# Reading mutations in a nanobody against Endonuclease V

The target is bacterial Endonuclease V, a DNA repair enzyme. The site on it is mostly helical, with neighboring strand and loop residues, and mixes hydrophobic patches with polar and charged side chains.

Target sequence: MKLAVDAYYVGSKAKVVGVLFENFSDEKPIKTISKAVGDVAPYESGSFYKRELPCIVSLLQDLDVRDISLIVIDGFVYLDDEGGYGLGGHLYEHLERRVQIVGVAKSPFKGSCKLVREICRGGSKRPLFVSAIGMDIDEAARLVKGMSGEFRMPGLLKILDDETKTEF

Starting nanobody: QLQLVESGGGLVQPGGSLRLSCEASGFPFYIYDMGWYRQAPGKQRELVAYITLFSDTNYADSVKGRFTISRDNAKNTVYLQMNSLRPEDTAIYYCAKRSLFSRGDEGLYWGKGTPVTVSS

Folding the sequences together gives this model.
Amino acid sequence: MKLAVDAYYVGSKAKVVGVLFENFSDEKPIKTISKAVGDVAPYESGSFYKRELPCIVSLLQDLDVRDISLIVIDGFVYLDDEGGYGLGGHLYEHLERRVQIVGVAKSPFKGSCKLVREICRGGSKRPLFVSAIGMDIDEAARLVKGMSGEFRMPGLLKILDDETKTEF
Amino acid sequence: QLQLVESGGGLVQPGGSLRLSCEASGFPFYIYDMGWYRQAPGKQRELVAYITLFSDTNYADSVKGRFTISRDNAKNTVYLQMNSLRPEDTAIYYCAKRSLFSRGDEGLYWGKGTPVTVSS
């Protein structure tokens, strides 16, 4: 089982959503889960993972993480080419390096071409930016590129994003 | 490495109060649920209270209204304020950290404990 996870923030609260799927090519989630959380830390430049990581961890507590082999996040595994951890790297360590992490970001990654792959989907000239830990990054990029949907954003990730923006 | 160090236990008269502290190190404290458990002589270890990473709390029925769990993420510390203590509260109190990969008590990491005795 694989999980795609994202959060949307309103004031000091967040809505955390997960989409469970079996294969990257799936058109529909097996299940969608969500959780409202409060007392979310304010944004902190250079440490933005400290805001989102607790939200993701809270959602994972509602799952049996032993059934999860891979997590897709909205963001990056690494901060730079030197291997400094971003959100995905910290999540990987928190999960005891047992769960593969794939980061999919909509905006460019500063200063790196080694630890990120650009992919284009659906005729869009605006690439998605893929990073990975616990698996080969070229394989992760191929899997994300092959996800279902005719647009830049894979269908499963669009479902995820839409759900984060619905009311509690 | 990973450590949970409890303190604040001792001898107290019935109706008295104690504040337990648990200082954590060796892991990113702010993303873990934390708990207090206790074990009286000859009894099984039982949950007293837990506090989530977002500071939501839960209490055993036997301590509701008397005990308060709290956390300070800046100090990596979880507290248990124990008021209106009774002889039945006599136990060794343990701070615990929950693992994501385990259910129930089997995945908990425990401190060494701090003894609490409620006696005249």
């Amino acid at each position: 089982m694989k999980l795609a996870v994202d959060a949307y923030y309103v004031g000091s609260k967040a809505k955390v959503v997960g989409v469970l799927f079996e294969n990257f090519s799936d058109e529909k989630p097996i299940k969608t889960i969500s959780k409202a959380v409060g007392d979310v830390a304010p944004y902190e430049s250079g440490s933005f993972y400290k805001r989102e990581l607790p939200c993701i961890v809270s959602l994972l507590q509602d799952l049996d993480v032993r059934d999860i082999s891979l997590i897709v996040i909205d963001g990056f595994v690494y901060l730079d080419d030197e291997g400094g951890y971003g959100l995905g790297g910290h999540l990987y360590e928190h999960l005891e390096r047992r769960v593969q992490i794939v980061g999919v970001a909509k905006s460019p990654f500063k200063g790196s071409c080694k630890l990120v792959r650009e992919i284009c989907r659906g005729g869009s000239k605006r690439p998605l930016f893929v990073s990975a830990i616990g698996m080969d990054i070229d394989e992760a990029a191929r899997l994300v590129k092959g996800m279902s949907g005719e647009f830049r954003m894979p269908g499963l990730l669009k479902i995820l994003d839409d759900e984060t923006k619905t009311e509690f | 490495q990973l450590q949970l160090v409890e303190s604040g236990g001792g001898l107290v008269q019935p109706g008295g109060s104690l504040r337990l502290s648990c200082e954590a190190s060796g892991f990113p404290f702010y993303i873990y649920d934390m708990g207090w458990y206790r074990q009286a002589p000859g009894k099984q270890r039982e949950l007293v209270a837990y506090i989530t990473l977002f500071s939501d709390t839960n209490y055993a029925d036997s301590v509701k209204g008397r005990f308060t769990i709290s956390r300070d993420n800046a100090k990596n510390t979880v507290y248990l304020q124990m008021n209106s203590l009774r002889p039945e509260d006599t136990a060794i109190y343990y701070c615990a950290k929950r693992s994501l990969f385990s259910r129930g008590d089997e995945g908990l990491y425990w401190g060494k404990g701090t003894p609490v005795t409620v006696s005249s």

Numbering runs sequentially along each chain and follows no antibody scheme. Every structure and every effect on binding here is a computational judgment of a modelled interface, with nothing measured.

In the starting binder, CDR1 places Y30 against target K50 and P54, and I31 against target L53, P54 and H94. Binder Y32 and D33 hydrogen bond to target H94 and Q61, respectively. In CDR2, binder L53 and F54 cover the surface around target P54 and S58. In CDR3, L100 meets target H94, F101 lies against target V65, L95, E96 and R98, and R103 is near target R66.

Each mutant is made from, and compared with, the best design so far, called the reference.

## Y to D at position 30 and F to M at position 54

Where does this mutant land relative to the reference?

Prediction: Below it. Binder Y30 rests on target K50 and P54, whereas the short, charged D30 finds no lasting contact. Binder F54 covers target V37, V40, P54, C55 and S58, but M54 reaches only V37. Lost packing probably explains the decline, though the two mutations are not separated here.

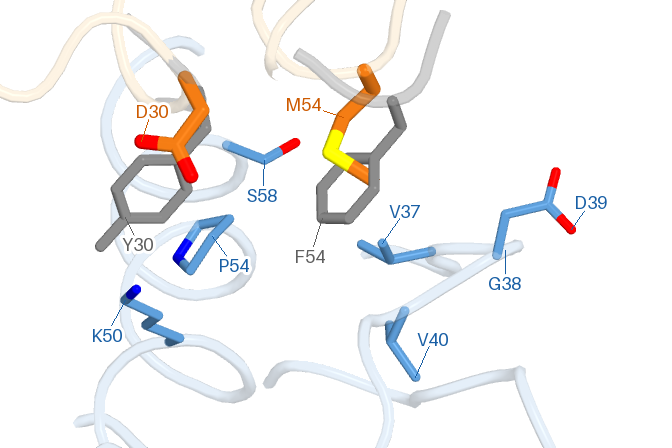
Y to D at position 30 and F to M at position 54, with old side chains gray, new ones orange, and target residues, including V37, K50 and P54, blue. Throughout, dashed lines are the polar contacts of just the one model drawn; the text counts only contacts that most of the models share.

## F to M at position 54 and F to Y at position 101

How should this mutant be ranked against the reference in binding the target?

Prediction: Above the reference. In CDR3, Y101 keeps the phenylalanine's contacts, adds packing on target R66 and hydrogen bonds to the backbone of target L95. Binder M54 holds target V37, P54 and S58 but gives up V40 and C55. The added hydroxyl is a plausible source of the gain, although methionine may contribute. Both mutations are carried forward.

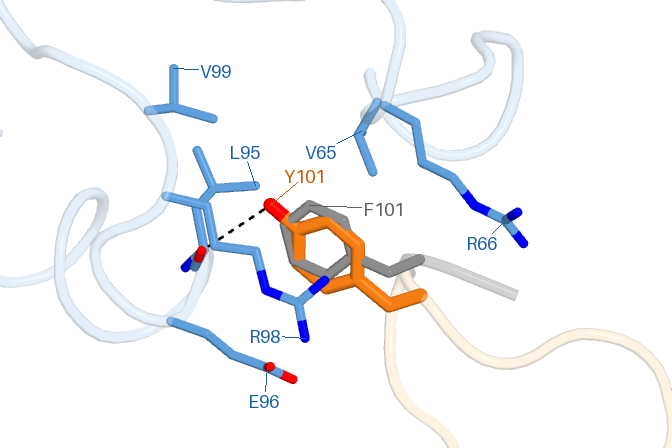
F to Y at position 101, with target V65, R66, L95, E96 and R98.

## Y to F at position 30

Does removing this CDR1 hydroxyl do anything to binding at all?

Prediction: Yes, it is expected to weaken it. F30 still meets target K50 and P54 and adds Y49. Elsewhere, new hydrogen bonds form, but binder Y101 loses its bond to target L95 and binder M54 leaves target S58. The local contacts do not explain the decline, which may reflect this wider shift. Y30 stays.

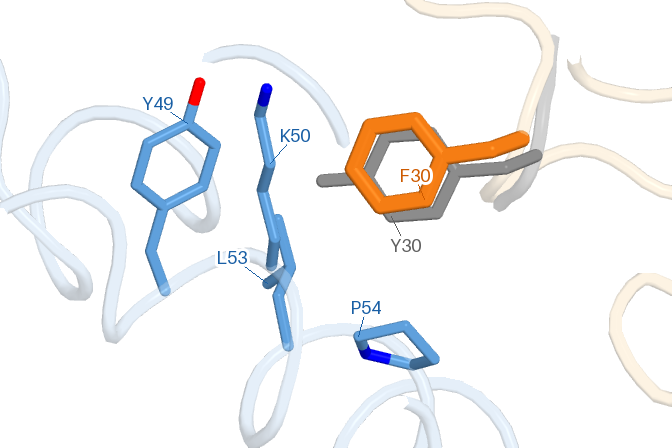
Y to F at position 30, beside target Y49, K50, L53 and P54.

## Y to F at position 101 and R to W at position 103

Is this mutant affinity-enhancing, affinity-reducing or neutral toward the target?

Prediction: Strongly affinity-reducing, as modelled. Binder F101 loses the backbone bond to target L95 and the contact with target R66. Binder W103 lies against target Q61, leaving the R66 that arginine touched. Any relief from separating two positive charges seems outweighed, but neither CDR3 mutation can be blamed alone.

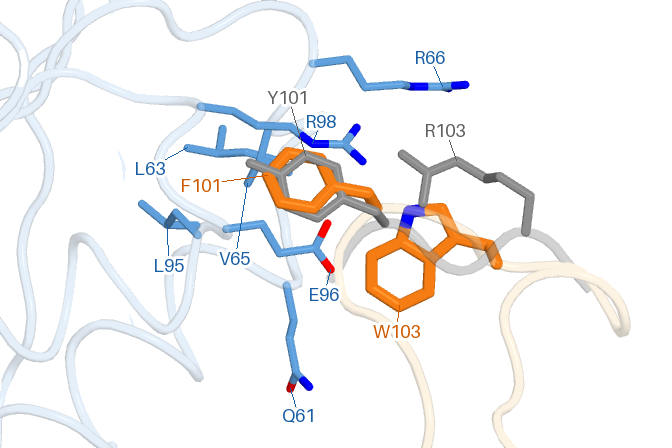
Y to F at position 101 and R to W at position 103, with target Q61, R66 and L95.

## L to V at position 53 and S to P at position 102

Would these mutations be worth keeping for binding purposes?

Prediction: No, computed binding declines sharply. In the reference, binder L53 lies on target P54 and V57, while binder S102 has no stable contact. The mutant cannot be placed reliably on the target, so its contacts are unknown. Valine shortens a CDR2 side chain and proline restricts the CDR3 backbone, and either could disturb the fit.

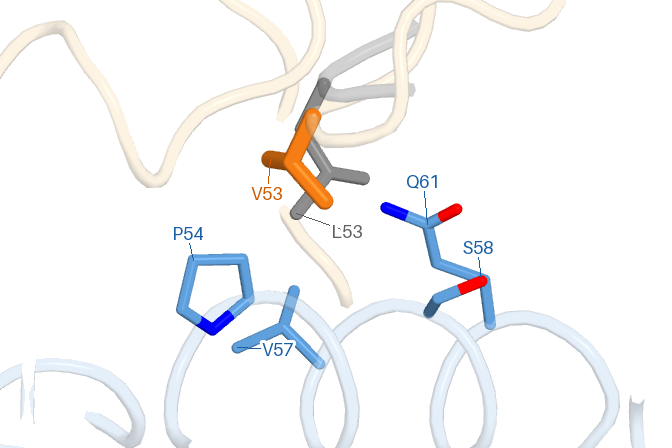
L to V at position 53, with target P54, V57, S58 and Q61.

## Y to S at position 32 and R to Y at position 103

Up, down or flat: how does this pair affect binding?

Prediction: Down. Binder Y32 both presses against target H94 and hydrogen bonds to it, and the small S32 does neither. Binder Y103 keeps the packing on target R66 and forms hydrogen bonds to D64 and R66. Those gains apparently fail to offset the CDR1 loss and the reduced packing of binder M54 and L100.

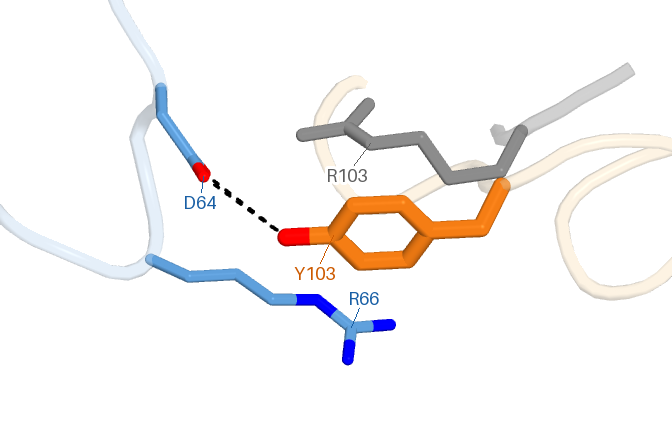
R to Y at position 103, beside target D64 and R66.

## Y to H at position 30

Where does the histidine mutant land relative to the reference?

Prediction: Far below it. Where tyrosine lies against target K50 and P54, H30 only grazes P54. A smaller, more polar ring probably makes a poor cover for the proline and the hydrocarbon stretch of the lysine.

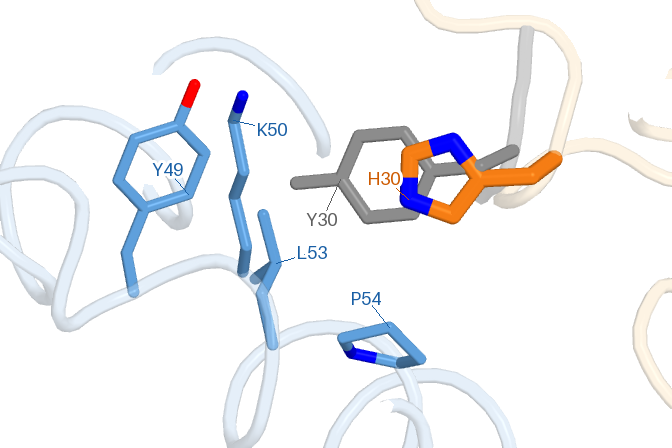
Y to H at position 30, with target Y49, K50, L53 and P54.

## Y to E at position 101 and R to D at position 103

How should this more acidic CDR3 be ranked against the reference?

Prediction: Far below the reference. Binder Y101 and R103 both touch target R66, and Y101 also touches target R98, so acids might look complementary. Yet no dependable binding arrangement emerges. Losing the tyrosine's broad packing is a possible cause, though there are no new contacts to confirm it.

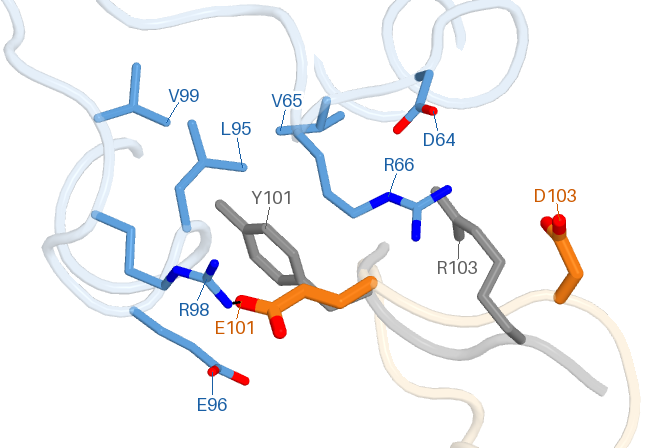
Y to E at position 101 and R to D at position 103, with target D64, R66, L95 and R98.

## Y to E at position 101

Does this mutation on its own do anything to binding?

Prediction: Yes, it greatly weakens modelled binding. The complex is again too uncertain to read, even with binder R103 retained, so this mutation suffices for a large loss. Glutamate presumably cannot replace a ring against target V65 and L95, and it may be repelled by target E96.

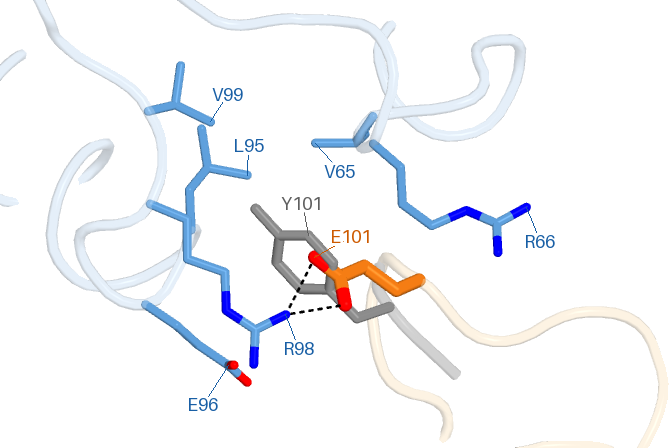
Y to E at position 101, among target V65, R66, L95, E96 and R98.

## L to I at position 53

Is this CDR2 mutant affinity-enhancing, affinity-reducing or neutral?

Prediction: Neutral. Binder I53 keeps leucine's contacts with target P54 and V57 and adds S58. An equally large hydrophobic side chain seems to serve about as well. With no clear gain, the reference keeps leucine.

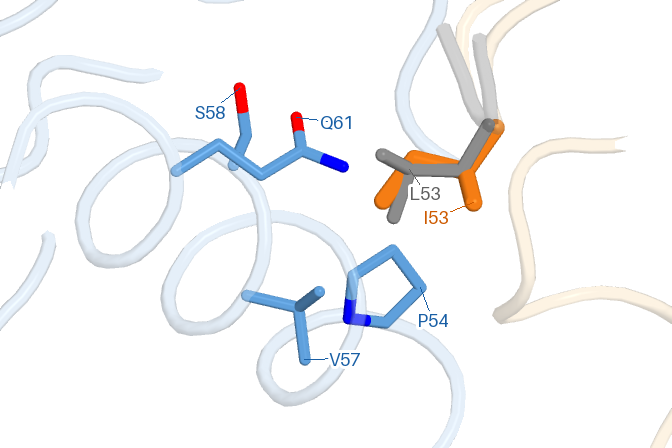
L to I at position 53, beside target P54, V57, S58 and Q61.

## L to T at position 53

If threonine were adopted here, would it be worth keeping?

Prediction: No, expected binding falls steeply. Leucine's packing on target P54 and V57 gives way to glancing contact with P54, V57 and S58, and neighboring binder M54 loses S58. Threonine is shorter and more polar, and both traits probably suit this hydrophobic patch poorly.

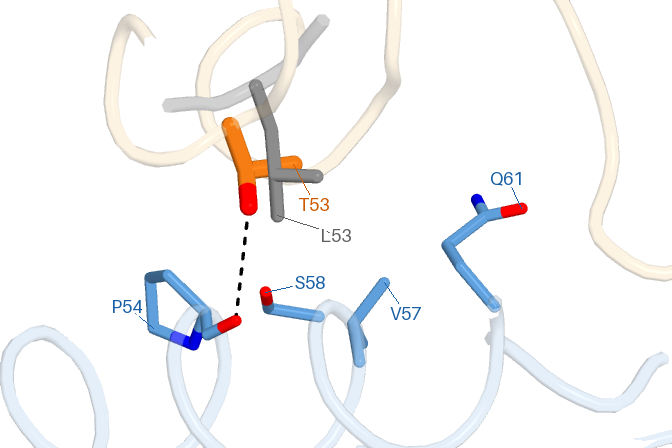
L to T at position 53, with target P54, V57, S58 and Q61.

## P to E at position 28

Does binding go up, go down or stay flat with this CDR1 mutation?

Prediction: Up. Binder P28 has no consistent contact, whereas E28 hydrogen bonds to target Y49 and H94 and rests against H94. A long side chain that accepts hydrogen bonds appears to extend the interface to these polar rings. Binder S99 also gains a bond to target E96, while binder L100 loses some packing. E28 joins the reference.

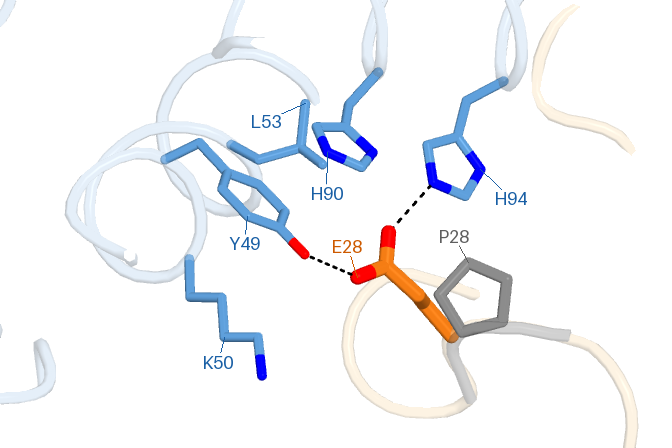
P to E at position 28, with target Y49, H90 and H94.

## E to D at position 28 and Y to F at position 101

Where does this mutant land relative to the reference?

Prediction: Below it. Binder D28 merely brushes target H90, without glutamate's bonds to Y49 and H94, which suggests that it is too short. Binder F101 stays on target V65, R66 and R98 and trades V99 for L95 and E96. Its missing hydroxyl may also matter, so the cause is not isolated.

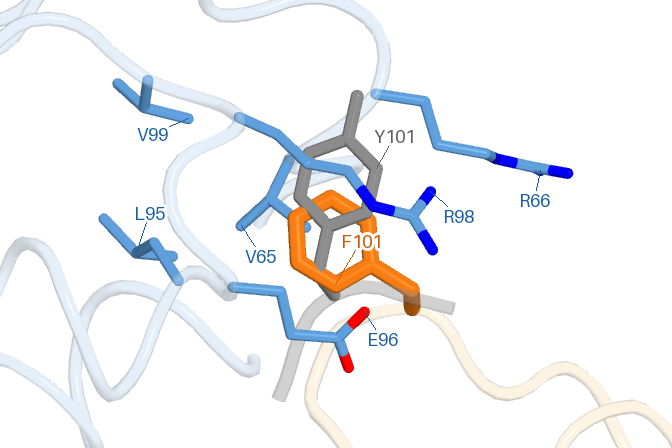
Y to F at position 101, with target V65, R66, L95, E96, R98 and V99.

## I to V at position 31 and S to T at position 99

How should this CDR1 and CDR3 mutant be ranked against the reference?

Prediction: Above the reference. Binder V31 touches target L53, P54 and H94 just as isoleucine does, while binder T99 only skims target E96, to which serine hydrogen bonds. Binder L100 regains target L60 and Q61, and binder E28 exchanges target Y49 and H94 for a bond to H90. The contacts give no clear explanation, though a subtle reseating is possible. Both mutations are carried forward.

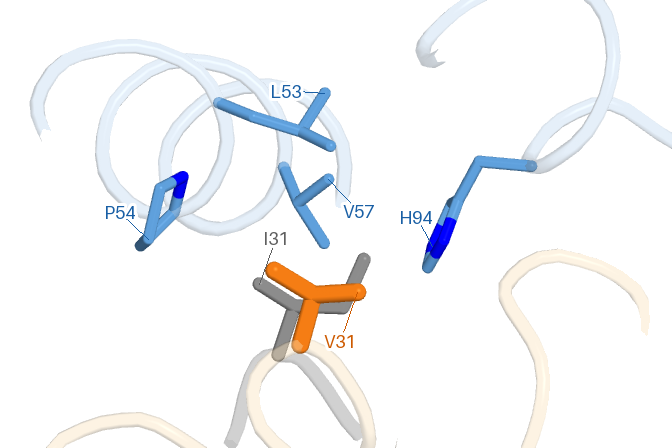
I to V at position 31, beside target L53, P54, V57 and H94.

## D to S at position 33 and Y to F at position 101

Do these mutations do anything to binding at all?

Prediction: Yes, they weaken computed binding greatly. In CDR1, S33 preserves the hydrogen bond to target Q61. Binder F101 keeps the ring's packing but loses the bond to the backbone of target L95. That loss may contribute, as may removing the aspartate's charge, but the contacts do not fully account for so large a drop.

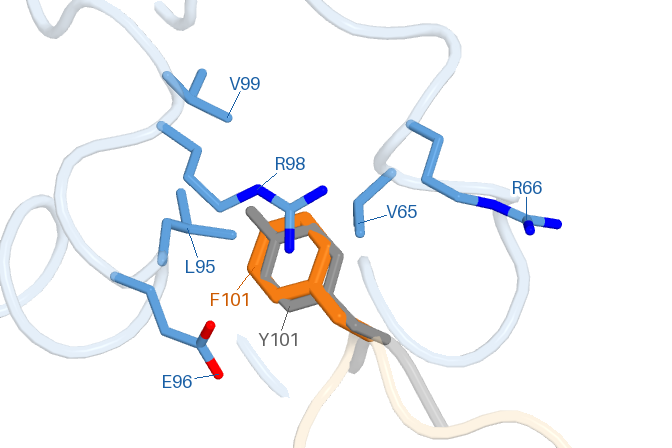
Y to F at position 101, beside target V65, R66, L95, E96 and R98.

## R to D at position 103

Is this charge reversal affinity-enhancing, affinity-reducing or neutral?

Prediction: Neutral. Binder R103 forms a salt bridge with target D64 but also lies against the like-charged target R66. D103 makes no lasting contact. Attraction and repulsion may roughly cancel, so that losing both changes little. The reference keeps arginine.

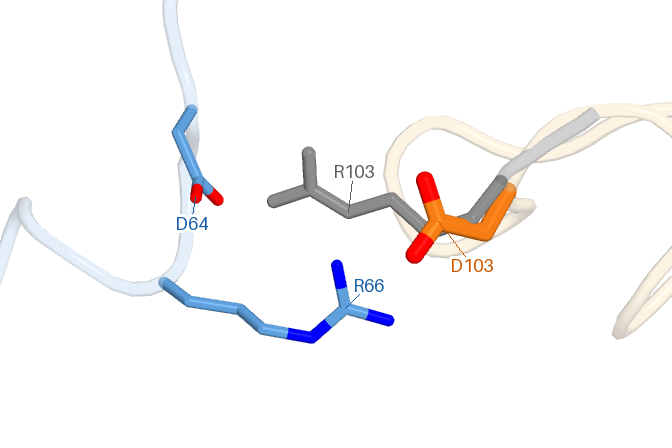
R to D at position 103, with target D64 and R66.

## D to N at position 33 and L to P at position 53

Would this pair be worth keeping for binding purposes?

Prediction: No, modelled binding declines by a wide margin. Binder N33 still bonds to target Q61, and binder P53 still meets target P54 and V57. CDR2 even gains packing, but binder E28 and Y32 lose their bonds to target H90 and H94, and binder L100 leaves H94. Proline may reshape its loop, or the charge at position 33 may matter.

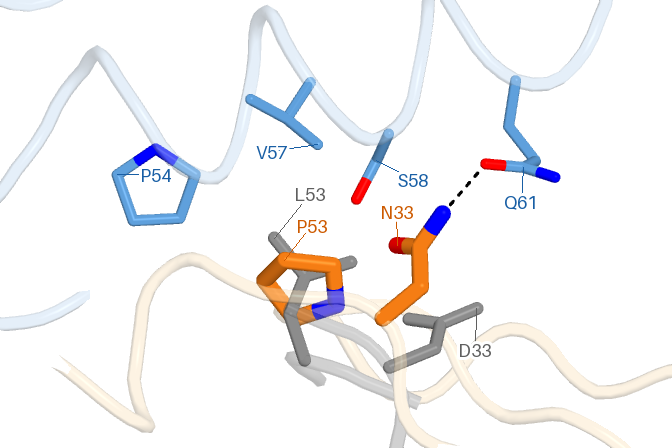
D to N at position 33 and L to P at position 53, with target P54, V57, S58 and Q61.

## L to V at position 53

Up, down or flat: how does valine alone affect binding?

Prediction: Down. Binder V53 touches target S58 but loses leucine's hold on P54 and V57. Since isoleucine is tolerated in an earlier reference, shorter reach is a likelier cause than branching near the backbone. Leucine stays.

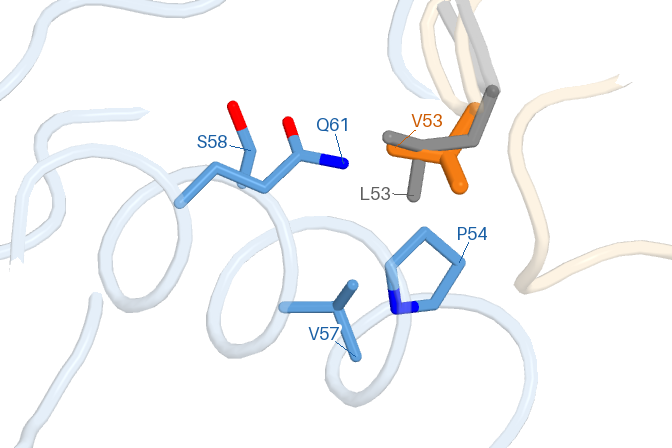
L to V at position 53, beside target P54, V57, S58 and Q61.

## The resulting design and what the target wants

The best design carries P to E at position 28, I to V at position 31, F to M at position 54, S to T at position 99 and F to Y at position 101. Its predicted binding is far better than the starting nanobody's, and its interface is modelled with confidence.

Final sequence: QLQLVESGGGLVQPGGSLRLSCEASGFEFYVYDMGWYRQAPGKQRELVAYITLMSDTNYADSVKGRFTISRDNAKNTVYLQMNSLRPEDTAIYYCAKRTLYSRGDEGLYWGKGTPVTVSS

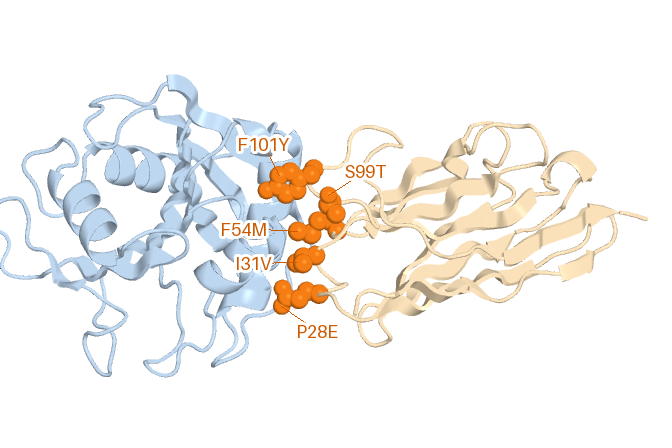
The whole final complex, with the target pale blue, the binder pale orange and the side chains that differ from the start as orange spheres.

The predictions favor hydrophobic cover around target P54. Binder position 30 does best with tyrosine, ahead of phenylalanine and far ahead of histidine. Binder position 53 suits leucine or isoleucine, which reach both target P54 and V57. Binder V31 and M54 complete this cover, although neither is tested alone.

On the patch around target V65 and L95, the predictions favor tyrosine at binder position 101, with a ring for packing and a hydroxyl available to the target backbone. Every return to phenylalanine fares worse, though always alongside another mutation. Binder L100 adds hydrophobic contact next to it, while position 103 tolerates either arginine or aspartate.

The favored polar contacts come from CDR1: glutamate at position 28 reaching toward target H90 or H94, Y32 on target H94, and D33 on target Q61. The evidence for the last two comes only from paired mutations.

The clearest things to avoid, by these predictions, are shorter or polar side chains at binder position 53, replacing the tyrosine at position 30, and glutamate at position 101. Proline at binder position 53 or 102 also warrants caution, since each appears in a double mutant with a large predicted loss.